Q: What is the target?

A: Ribosome-binding factor A, a bacterial protein that helps the small ribosomal subunit mature. The binder is a 118-residue nanobody.

Q: What are the sequences, and where is the site?

A: The target sequence, possibly a single domain, is: MENQSTRQLKVGRELQRDLAEILRSRGMAAFGGAMITVSEVRVSADLSVAKVYVSIFPSEKQQAVMEQLKEENKRLRGELGRMVAKQLRIVPELDFYLDTTLDYAEHIEELLKK

The starting nanobody is: QVQLVESGGGLVQPGGSLRLSCVDSRSIDSNLIYNWYRQAPGKERELVAALFPDGTTKYADSVKGRFTISRDNAKNTVYLQMRDLKPEDTAVYYCNLVDRLDPDLDPWGQGTQVTVSS

In silico complex, binder last:
């Protein structure tokens, strides 16, 4: 794992807030009633790609939401671009990843009861 | 290619202490979940301790208060500090990691034997 520069960390936190607002503004109905949280955004060193980690609840909706985020990618990037135009010269490509930490934490609790 | 290597096991008297080490060949990633499991003869492998990316630790009730999981990123090493060891702790101890970014990545070490004997 490479260390992120101060610039990468700052941009990642800004994009996390912006993407969370974009997804929130669409409402849960847009995603079949699923709640989506942007847990982390990591940008590449040249800021051309943003890896966007999302948590999705409930877990049975994870696959459908991930596919919908893929389908909506271009539109979401356009909305992001309008929000960050004053801060970034290049709007990064978005690459969505499922964050399964919460599901695994629940699994760990079950294993520890044995 | 991830390789985990455990060490630090051995023979110890009841009440003694050992520190197990697990070296991650690639480097310790702050986004990984590290686990210690153990398997006693004739028993199923059981989870003993977990270390989450945010620093949260979780322990089986049988070891709570006696075992501590930790990491040293400079040495690419995750530790299991075991204190007040009991004969029931006798087992092969394995480290394991889970990567939230690559859910198919689930490597295991070869294990290190801990024997607690009077």
């Amino acid at each position: 794992m490479e260390n992120q520069s101060t610039r990468q960390l700052k941009v990642g936190r800004e994009l996390q807030r912006d993407l969370a607002e974009i997804l929130r503004s669409r409402g849960m109905a847009a995603f079949g009633g699923a709640m989506i949280t942007v847990s982390e955004v990591r940008v590449s060193a040249d800021l051309s790609v943003a890896k966007v980690y999302v948590s999705i609840f409930p877990s049975e909706k994870q696959q459908a939401v991930m596919e919908q985020l893929k389908e909506e990618n271009k539109r979401l990037r356009g909305e992001l671009g309008r929000m960050v135009a004053k801060q970034l010269r290049i709007v990064p490509e978005l690459d969505f990843y499922l964050d399964t930490t919460l599901d695994y934490a629940e699994h760990i609790e079950e294993l520890l009861k044995k | 290619q991830v390789q985990l290597v455990e060490s630090g096991g051995g023979l110890v008297q009841p009440g003694g202490s050992l520190r197990l080490s697990c070296v991650d060949s690639r480097s310790i990633d702050s986004n990984l979940i590290y686990n210690w499991y153990r398997q006693a003869p004739g028993k199923e492998r059981e989870l003993v301790a977990a270390l989450f990316p945010d620093g949260t630790t979780k322990y089986a009730d049988s070891v709570k208060g006696r075992f501590t999981i930790s990491r040293d990123n400079a040495k690419n090493t995750v530790y299991l500090q075991m204190r007040d060891l009991k004969p029931e702790d006798t087992a092969v101890y394995y480290c394991n990691l889970v990567d939230r970014l690559d859910p198919d990545l689930d490597p295991w070490g070869q294990g290190t034997q801990v024997t607690v004997s009077s």

The site spans the target's N-terminus, strands carrying S39, E40, R42 and Y53, a loop with D99 and T100, and a helical stretch from T101 to L112. Numbering is sequential along each chain, with no antibody scheme. All structures and outcomes here are computed, not measured, and real binding may differ.

Q: Is the first candidate, with nanobody replacements N31E, N35D and L101K, bad news for predicted binding?

A: Yes, predicted binding suffers. It adds charges to CDR1 and CDR3, but neither it nor the starting design is placed reliably on the target, so contacts cannot explain the decline.

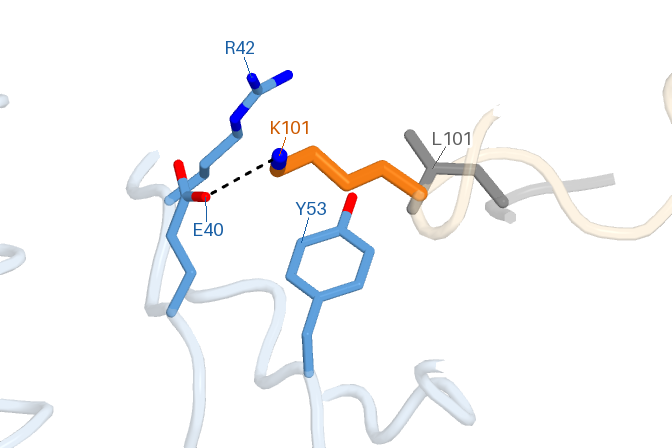
L101K near target E40, R42 and Y53, with old side chains gray, new ones orange and target residues blue in all close-ups. Here and below, any dashes link polar atoms that lie close in one sampled model; the text goes by what most predictions agree on, which may be fewer bonds.

Q: Is modelled binding enhanced by I33N?

A: No, it is essentially unaltered. This CDR1 position turns from hydrophobic to polar, and the docking stays uncertain. The starting design remains the parent sequence, the best so far and the base for each candidate.

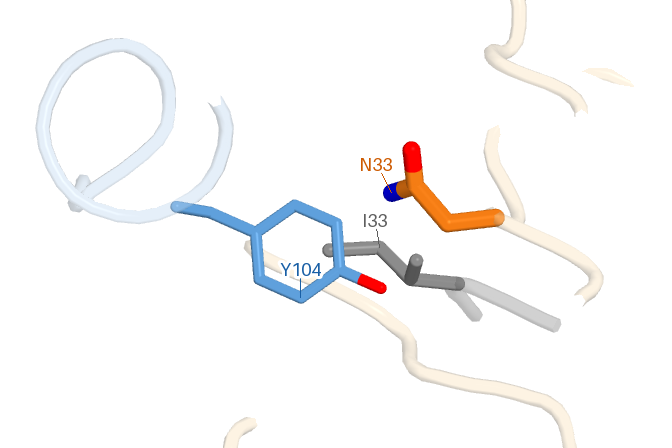
I33N beside target Y104.

Q: Does L101I help or hurt?

A: It helps, by prediction, and joins the parent sequence. The nanobody now has a well-defined placement, with I101 in CDR3 resting against target Y53 and Y97. Isoleucine branches closer to the backbone than leucine, which may suit this aromatic surface or steady the loop.

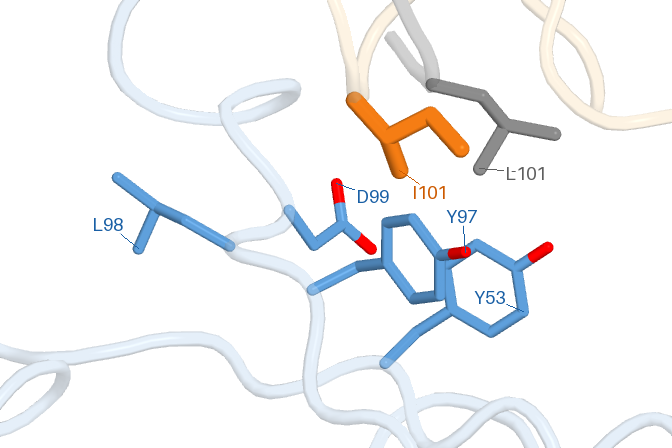
L101I among target Y53, Y97, L98 and D99.

Q: Do D29N, S30M and I33T spell trouble?

A: Yes, expected binding suffers, and the placement becomes uncertain. In the parent's CDR1, D29 touches target M1 and forms a salt bridge with target R42, S30 hydrogen-bonds to that arginine, and I33 lies against target Y104. Losing the charge, the hydroxyl or the hydrophobic bulk could each contribute.

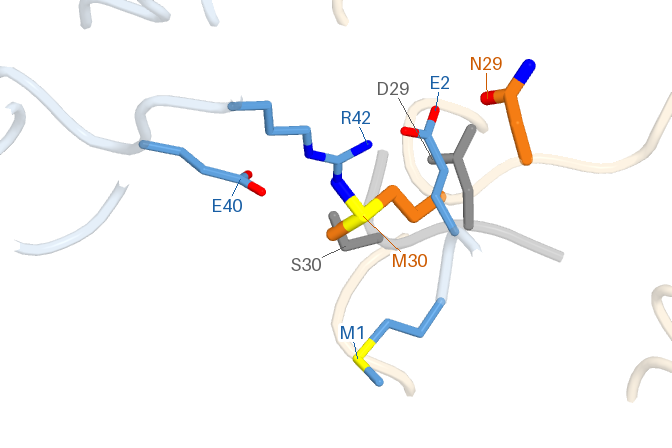
S30M and D29N near target M1, E40 and R42.

Q: Is binding enhanced by Y59P with I101R?

A: No, the model has it greatly diminished, with no dependable docking. Y59 in CDR2 only grazes target L112, whereas I101 sits against target Y53 and Y97. A charged arginine may fit poorly there in this parent, though the proline could also disturb the backbone.

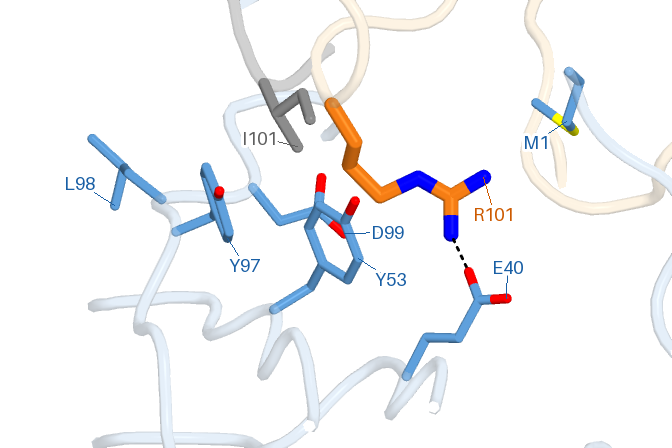
I101R near target Y53, Y97 and D99.

Q: Do S27F, V98P and I101H help or hurt?

A: They are predicted to hurt, leaving the complex ill-defined. In the parent, S27 hydrogen-bonds to the backbone of target M1, V98 leans on target Y104, and I101 meets target Y53 and Y97. All are altered at once, so none can be singled out.

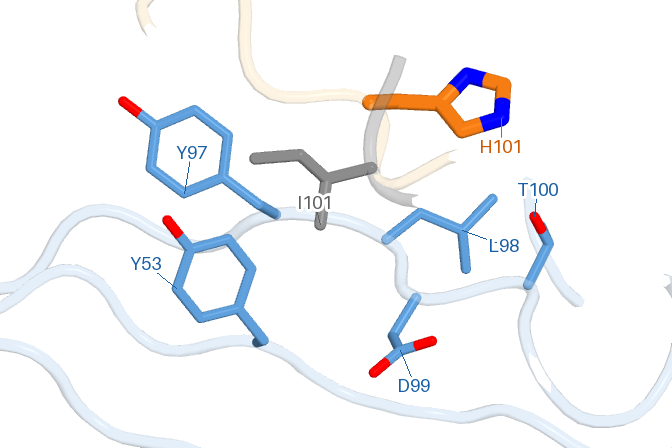
I101H near target Y53, Y97 and D99.

Q: Is N35F bad news?

A: Yes, predicted binding suffers badly, and no reliable placement remains. N35 in CDR1 hydrogen-bonds to target Y104. Phenylalanine cannot make that bond and is much larger, so lost polarity, crowding or both are plausible causes.

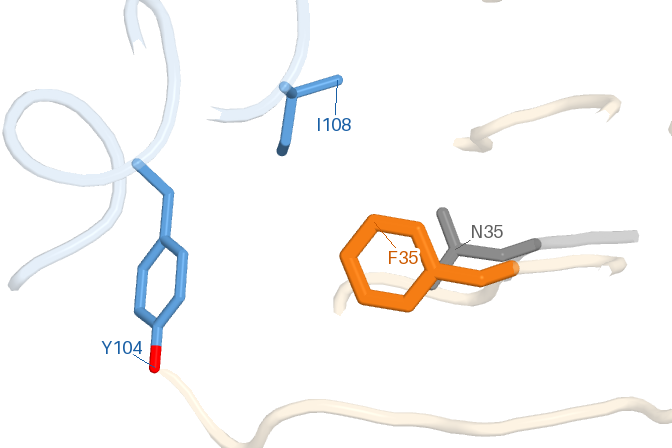
N35F beside target Y104 and I108.

Q: Do I28L, I33S and I101R enhance binding?

A: No, modelled binding is sharply diminished and the docking is unresolved. The parent's I28 merely brushes target M1, but I33 covers target Y104, and I101 meets target Y53 and Y97. Making both of those hydrophobic contacts polar may be the larger cost.

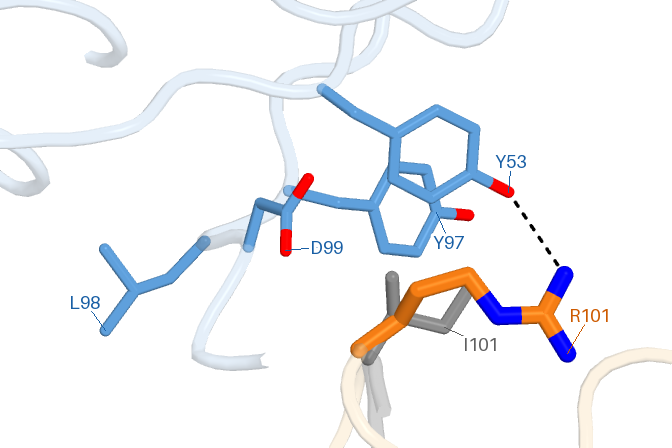
I101R against target Y53, Y97, L98 and D99.

Q: Do I28L, F52Y and R100H help or hurt?

A: They hurt greatly in the prediction, which no longer settles on a placement. Beyond I28's light touch on target M1, the parent's F52 in CDR2 lies along target T101, Y104, A105 and I108. Its R100 in CDR3 forms salt bridges with target E40 and D99, despite target R42 nearby, and bonds through its backbone to target T100. The added hydroxyl or the shorter, mostly neutral histidine could be responsible.

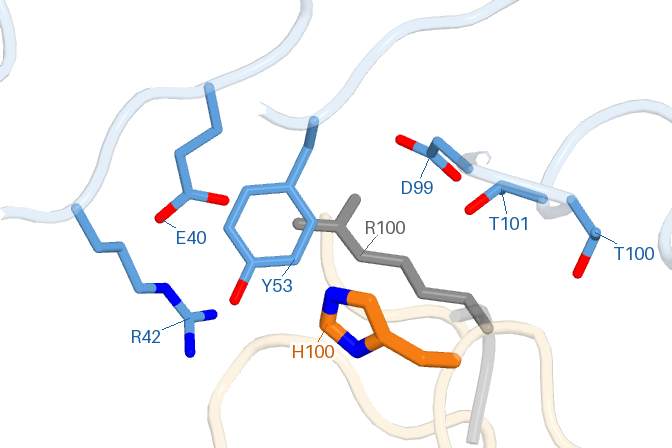
R100H, with the variant laid onto the earlier design's pose, near target E40, D99 and T100.

Q: Are S27D, S30T and A50L bad news?

A: Yes, expected binding falls steeply, and the docking becomes unreliable. The parent's S27 and S30 hydrogen-bond to the target's M1 backbone and R42 respectively, while A50 in CDR2 sits against target I108. Leucine may be too large for that spot, but it is not tested alone.

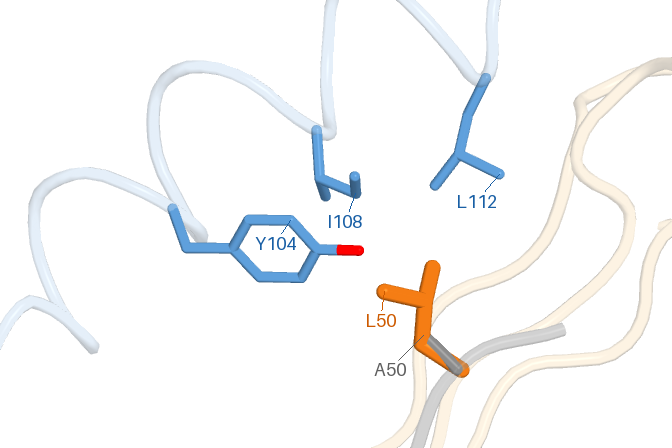
A50L facing target Y104, I108 and L112.

Q: Is binding enhanced by V98Y with I101R?

A: Yes, it is predicted to be enhanced, and both enter the parent sequence. Valine touches only target Y104. Tyrosine keeps that contact, lies against target T101, and hydrogen-bonds to target T100 and the T101 backbone. R101 keeps target Y53 and trades Y97 for M1 and the like-charged R42.

The nanobody's R100 also gains a bond to the target's S39 backbone, while S30, A50 and F52 lose contact with target R42, I108 and T101 respectively. Since I101R appears earlier in losing candidates, Y98 is the likelier driver, though it is not isolated.

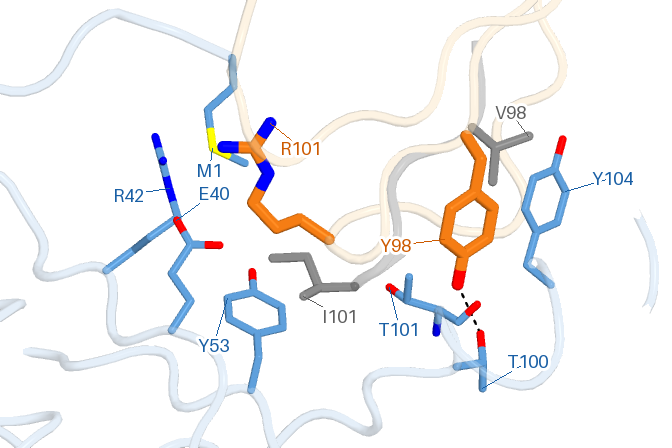
I101R and V98Y, with the old binder laid onto the new pose, near target R42, Y53, T100 and Y104.

Q: Do Y98D and R100L help or hurt?

A: They hurt modelled binding severely, and the placement is lost. Aspartate lacks the ring that Y98 lays against target T101 and Y104. Leucine cannot reproduce R100's salt bridges with target E40 and D99. Either change could matter.

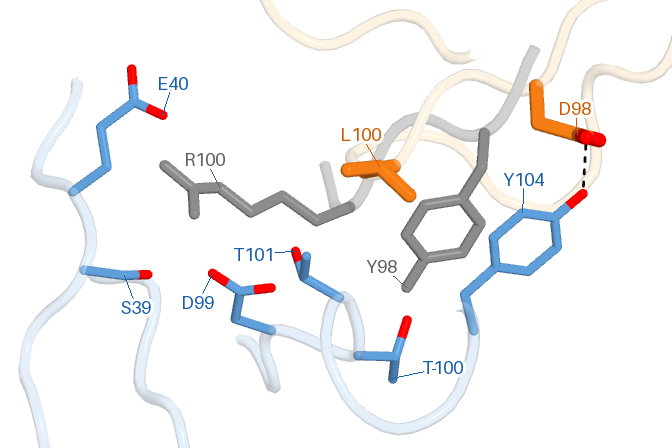
R100L and Y98D near target E40, D99, T100 and Y104.

Q: Are N35H and R100P bad news?

A: Yes, predicted binding suffers, although the complex stays well defined. H35 preserves the hydrogen bond to target Y104 and adds packing. P100 gives up arginine's contacts with target S39, E40 and D99, instead bonding through its backbone to target T100 and nestling against T100 and T101. The nanobody's R101 gains a salt bridge with target D99 but leaves M1 and R42, and Y98 slips off target T101. These mixed changes do not reveal which replacement is costly.

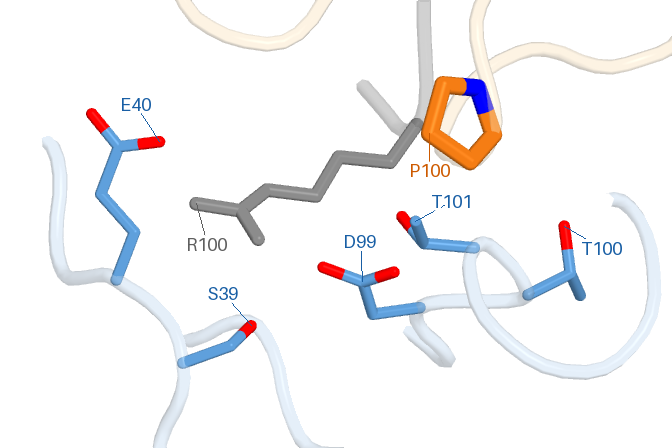
R100P near target E40, D99, T100 and T101.

Q: Is binding enhanced by Y59P alone?

A: No, it is essentially unaltered in the model, so the parent stands. Proline, like tyrosine, just skims target L112. The nanobody's A60 and D61 pick up contacts with that leucine, while R101 loses target M1. Position 59 seems tolerant, which hints that the earlier drop with Y59P and I101R owes more to the arginine in that parent.

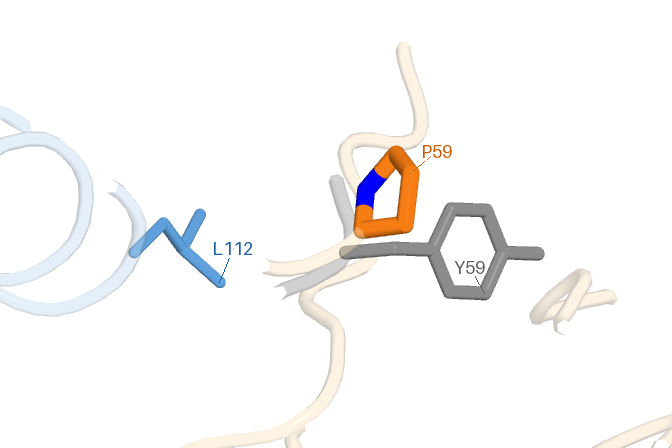
Y59P beside target L112.

Q: Do S27T, R101N and P103M help or hurt?

A: They are expected to hurt a great deal, with no trustworthy docking left. In this parent, S27 has no lasting target contact and P103 only grazes target T100, while R101 lies against target M1, R42 and Y53. Asparagine may be too short for that surface, or CDR3 may lose its shape without the proline.

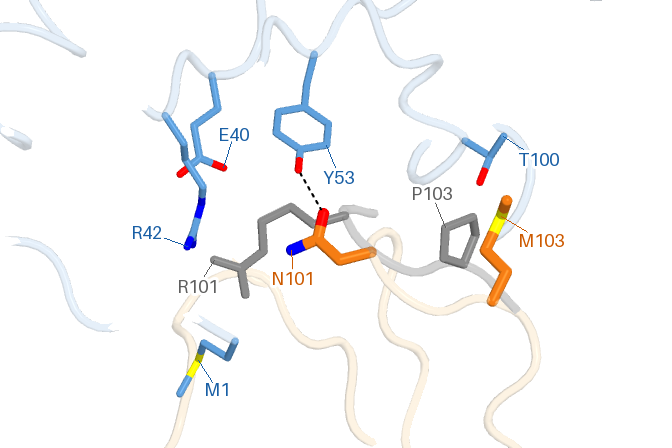
R101N and P103M near target R42, Y53 and T100.

Q: Is R100F bad news?

A: No, the prediction is about neutral, and the parent is kept. Phenylalanine gives up the salt bridges and the bond to target S39, and instead rests against target E40, Y53 and D99. Y98 gains packing with target T100, while R101 loses target R42. Packing can apparently stand in for charge at nanobody position 100.

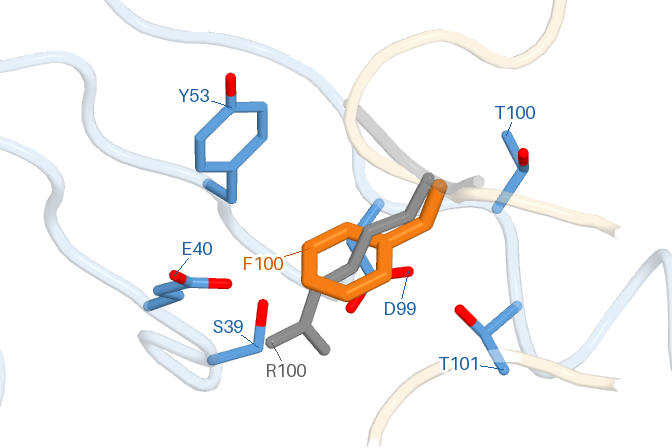
R100F near target E40, Y53 and D99.

Q: Is binding enhanced by Y98G?

A: No, predicted binding is greatly diminished, and the placement turns uncertain. Glycine removes the side chain that bonds to target T100 and T101 and covers Y104, and it may loosen CDR3. This single replacement is the clearest evidence that Y98 matters.

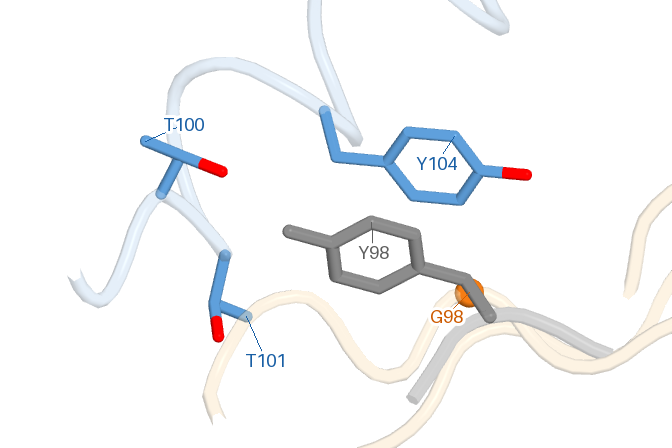
Y98G near target T100, T101 and Y104.

Q: Do R100P, R101Y and L105F help or hurt?

A: They help greatly, by prediction, and all join the parent sequence. P100 again trades arginine's salt bridges for backbone bonds to target T100 and a snug contact with T100 and T101. Y101 hydrogen-bonds to target E40 and lies against E40, R42, Y53 and D99, no longer putting a positive charge beside R42. Neither leucine nor phenylalanine at nanobody position 105 touches the target consistently.

Elsewhere, N31 gains a hydrogen bond to target R42 and K58 reaches target I108, while Y98 loses its packing with target T101. Tyrosine may take over the acidic patch that proline vacates, but the credit belongs to the combination.

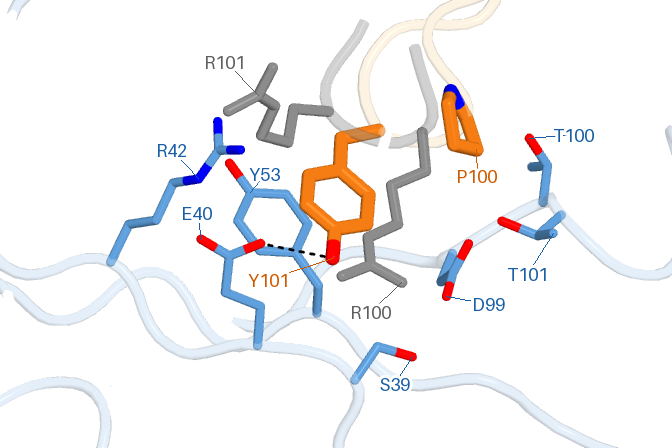
R101Y and R100P near target E40, R42, Y53, D99 and T100.

Q: Are N35Y and Y101W bad news?

A: Yes, modelled binding suffers heavily, and no convincing placement remains. The parent's N35 hydrogen-bonds to target Y104, and its Y101 to target E40. Both replacements add bulk, and tryptophan lacks the hydroxyl. The earlier N35F result suggests that a large ring at 35 could be enough to cause the drop.

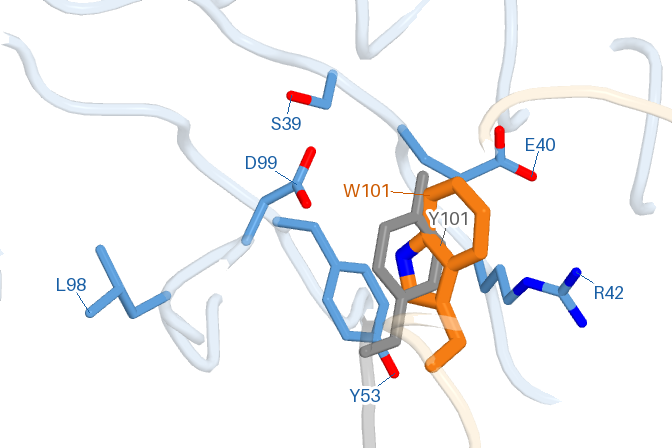
Y101W near target E40, R42, Y53 and D99.

Q: Which design is best overall?

A: The one carrying V98Y, R100P, L101Y and L105F relative to the start. It has a confidently modelled interface and far better predicted binding.

Its sequence is: QVQLVESGGGLVQPGGSLRLSCVDSRSIDSNLIYNWYRQAPGKERELVAALFPDGTTKYADSVKGRFTISRDNAKNTVYLQMRDLKPEDTAVYYCNLYDPYDPDFDPWGQGTQVTVSS

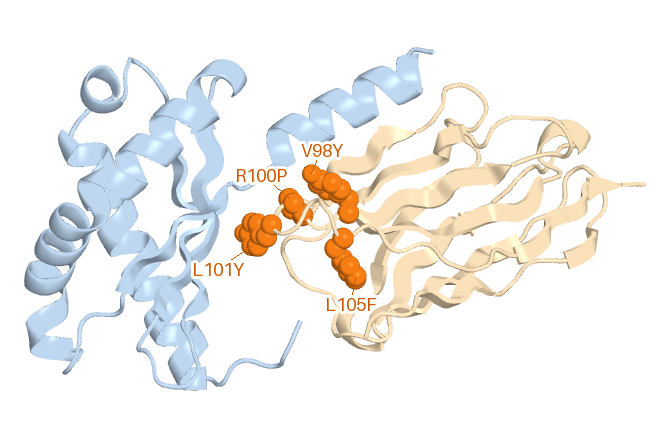
The final complex, with the target pale blue, the binder pale orange and side chains that differ from the start as orange spheres.

Q: What does this target want from a binder?

A: In CDR3, the predictions favor a tyrosine at 98 that covers target Y104 and bonds to T100. They also favor proline at 100, against the target's T100 and T101, paired with tyrosine at 101, against its E40, R42, Y53 and D99. Position 100 need not be charged, and what suits 101 appears to depend on its neighbors.

In CDR1, the favored design offers acidic D29 and polar N31 to target R42, and hydrophobic I33 and a small hydrogen-bonding N35 to target Y104. The nanobody's framework L47, small A50 and aromatic F52 cover the helix around target I108, while K58 pairs with target E109. Most of these are supported by modelled contacts, without individual tests.

The predictions argue most clearly against phenylalanine at 35 and against removing the side chain at 98. More tentatively, because the replacements come in groups, they discourage extra bulk at 50, tryptophan or a short polar residue at 101, and stripping several CDR1 contacts at once.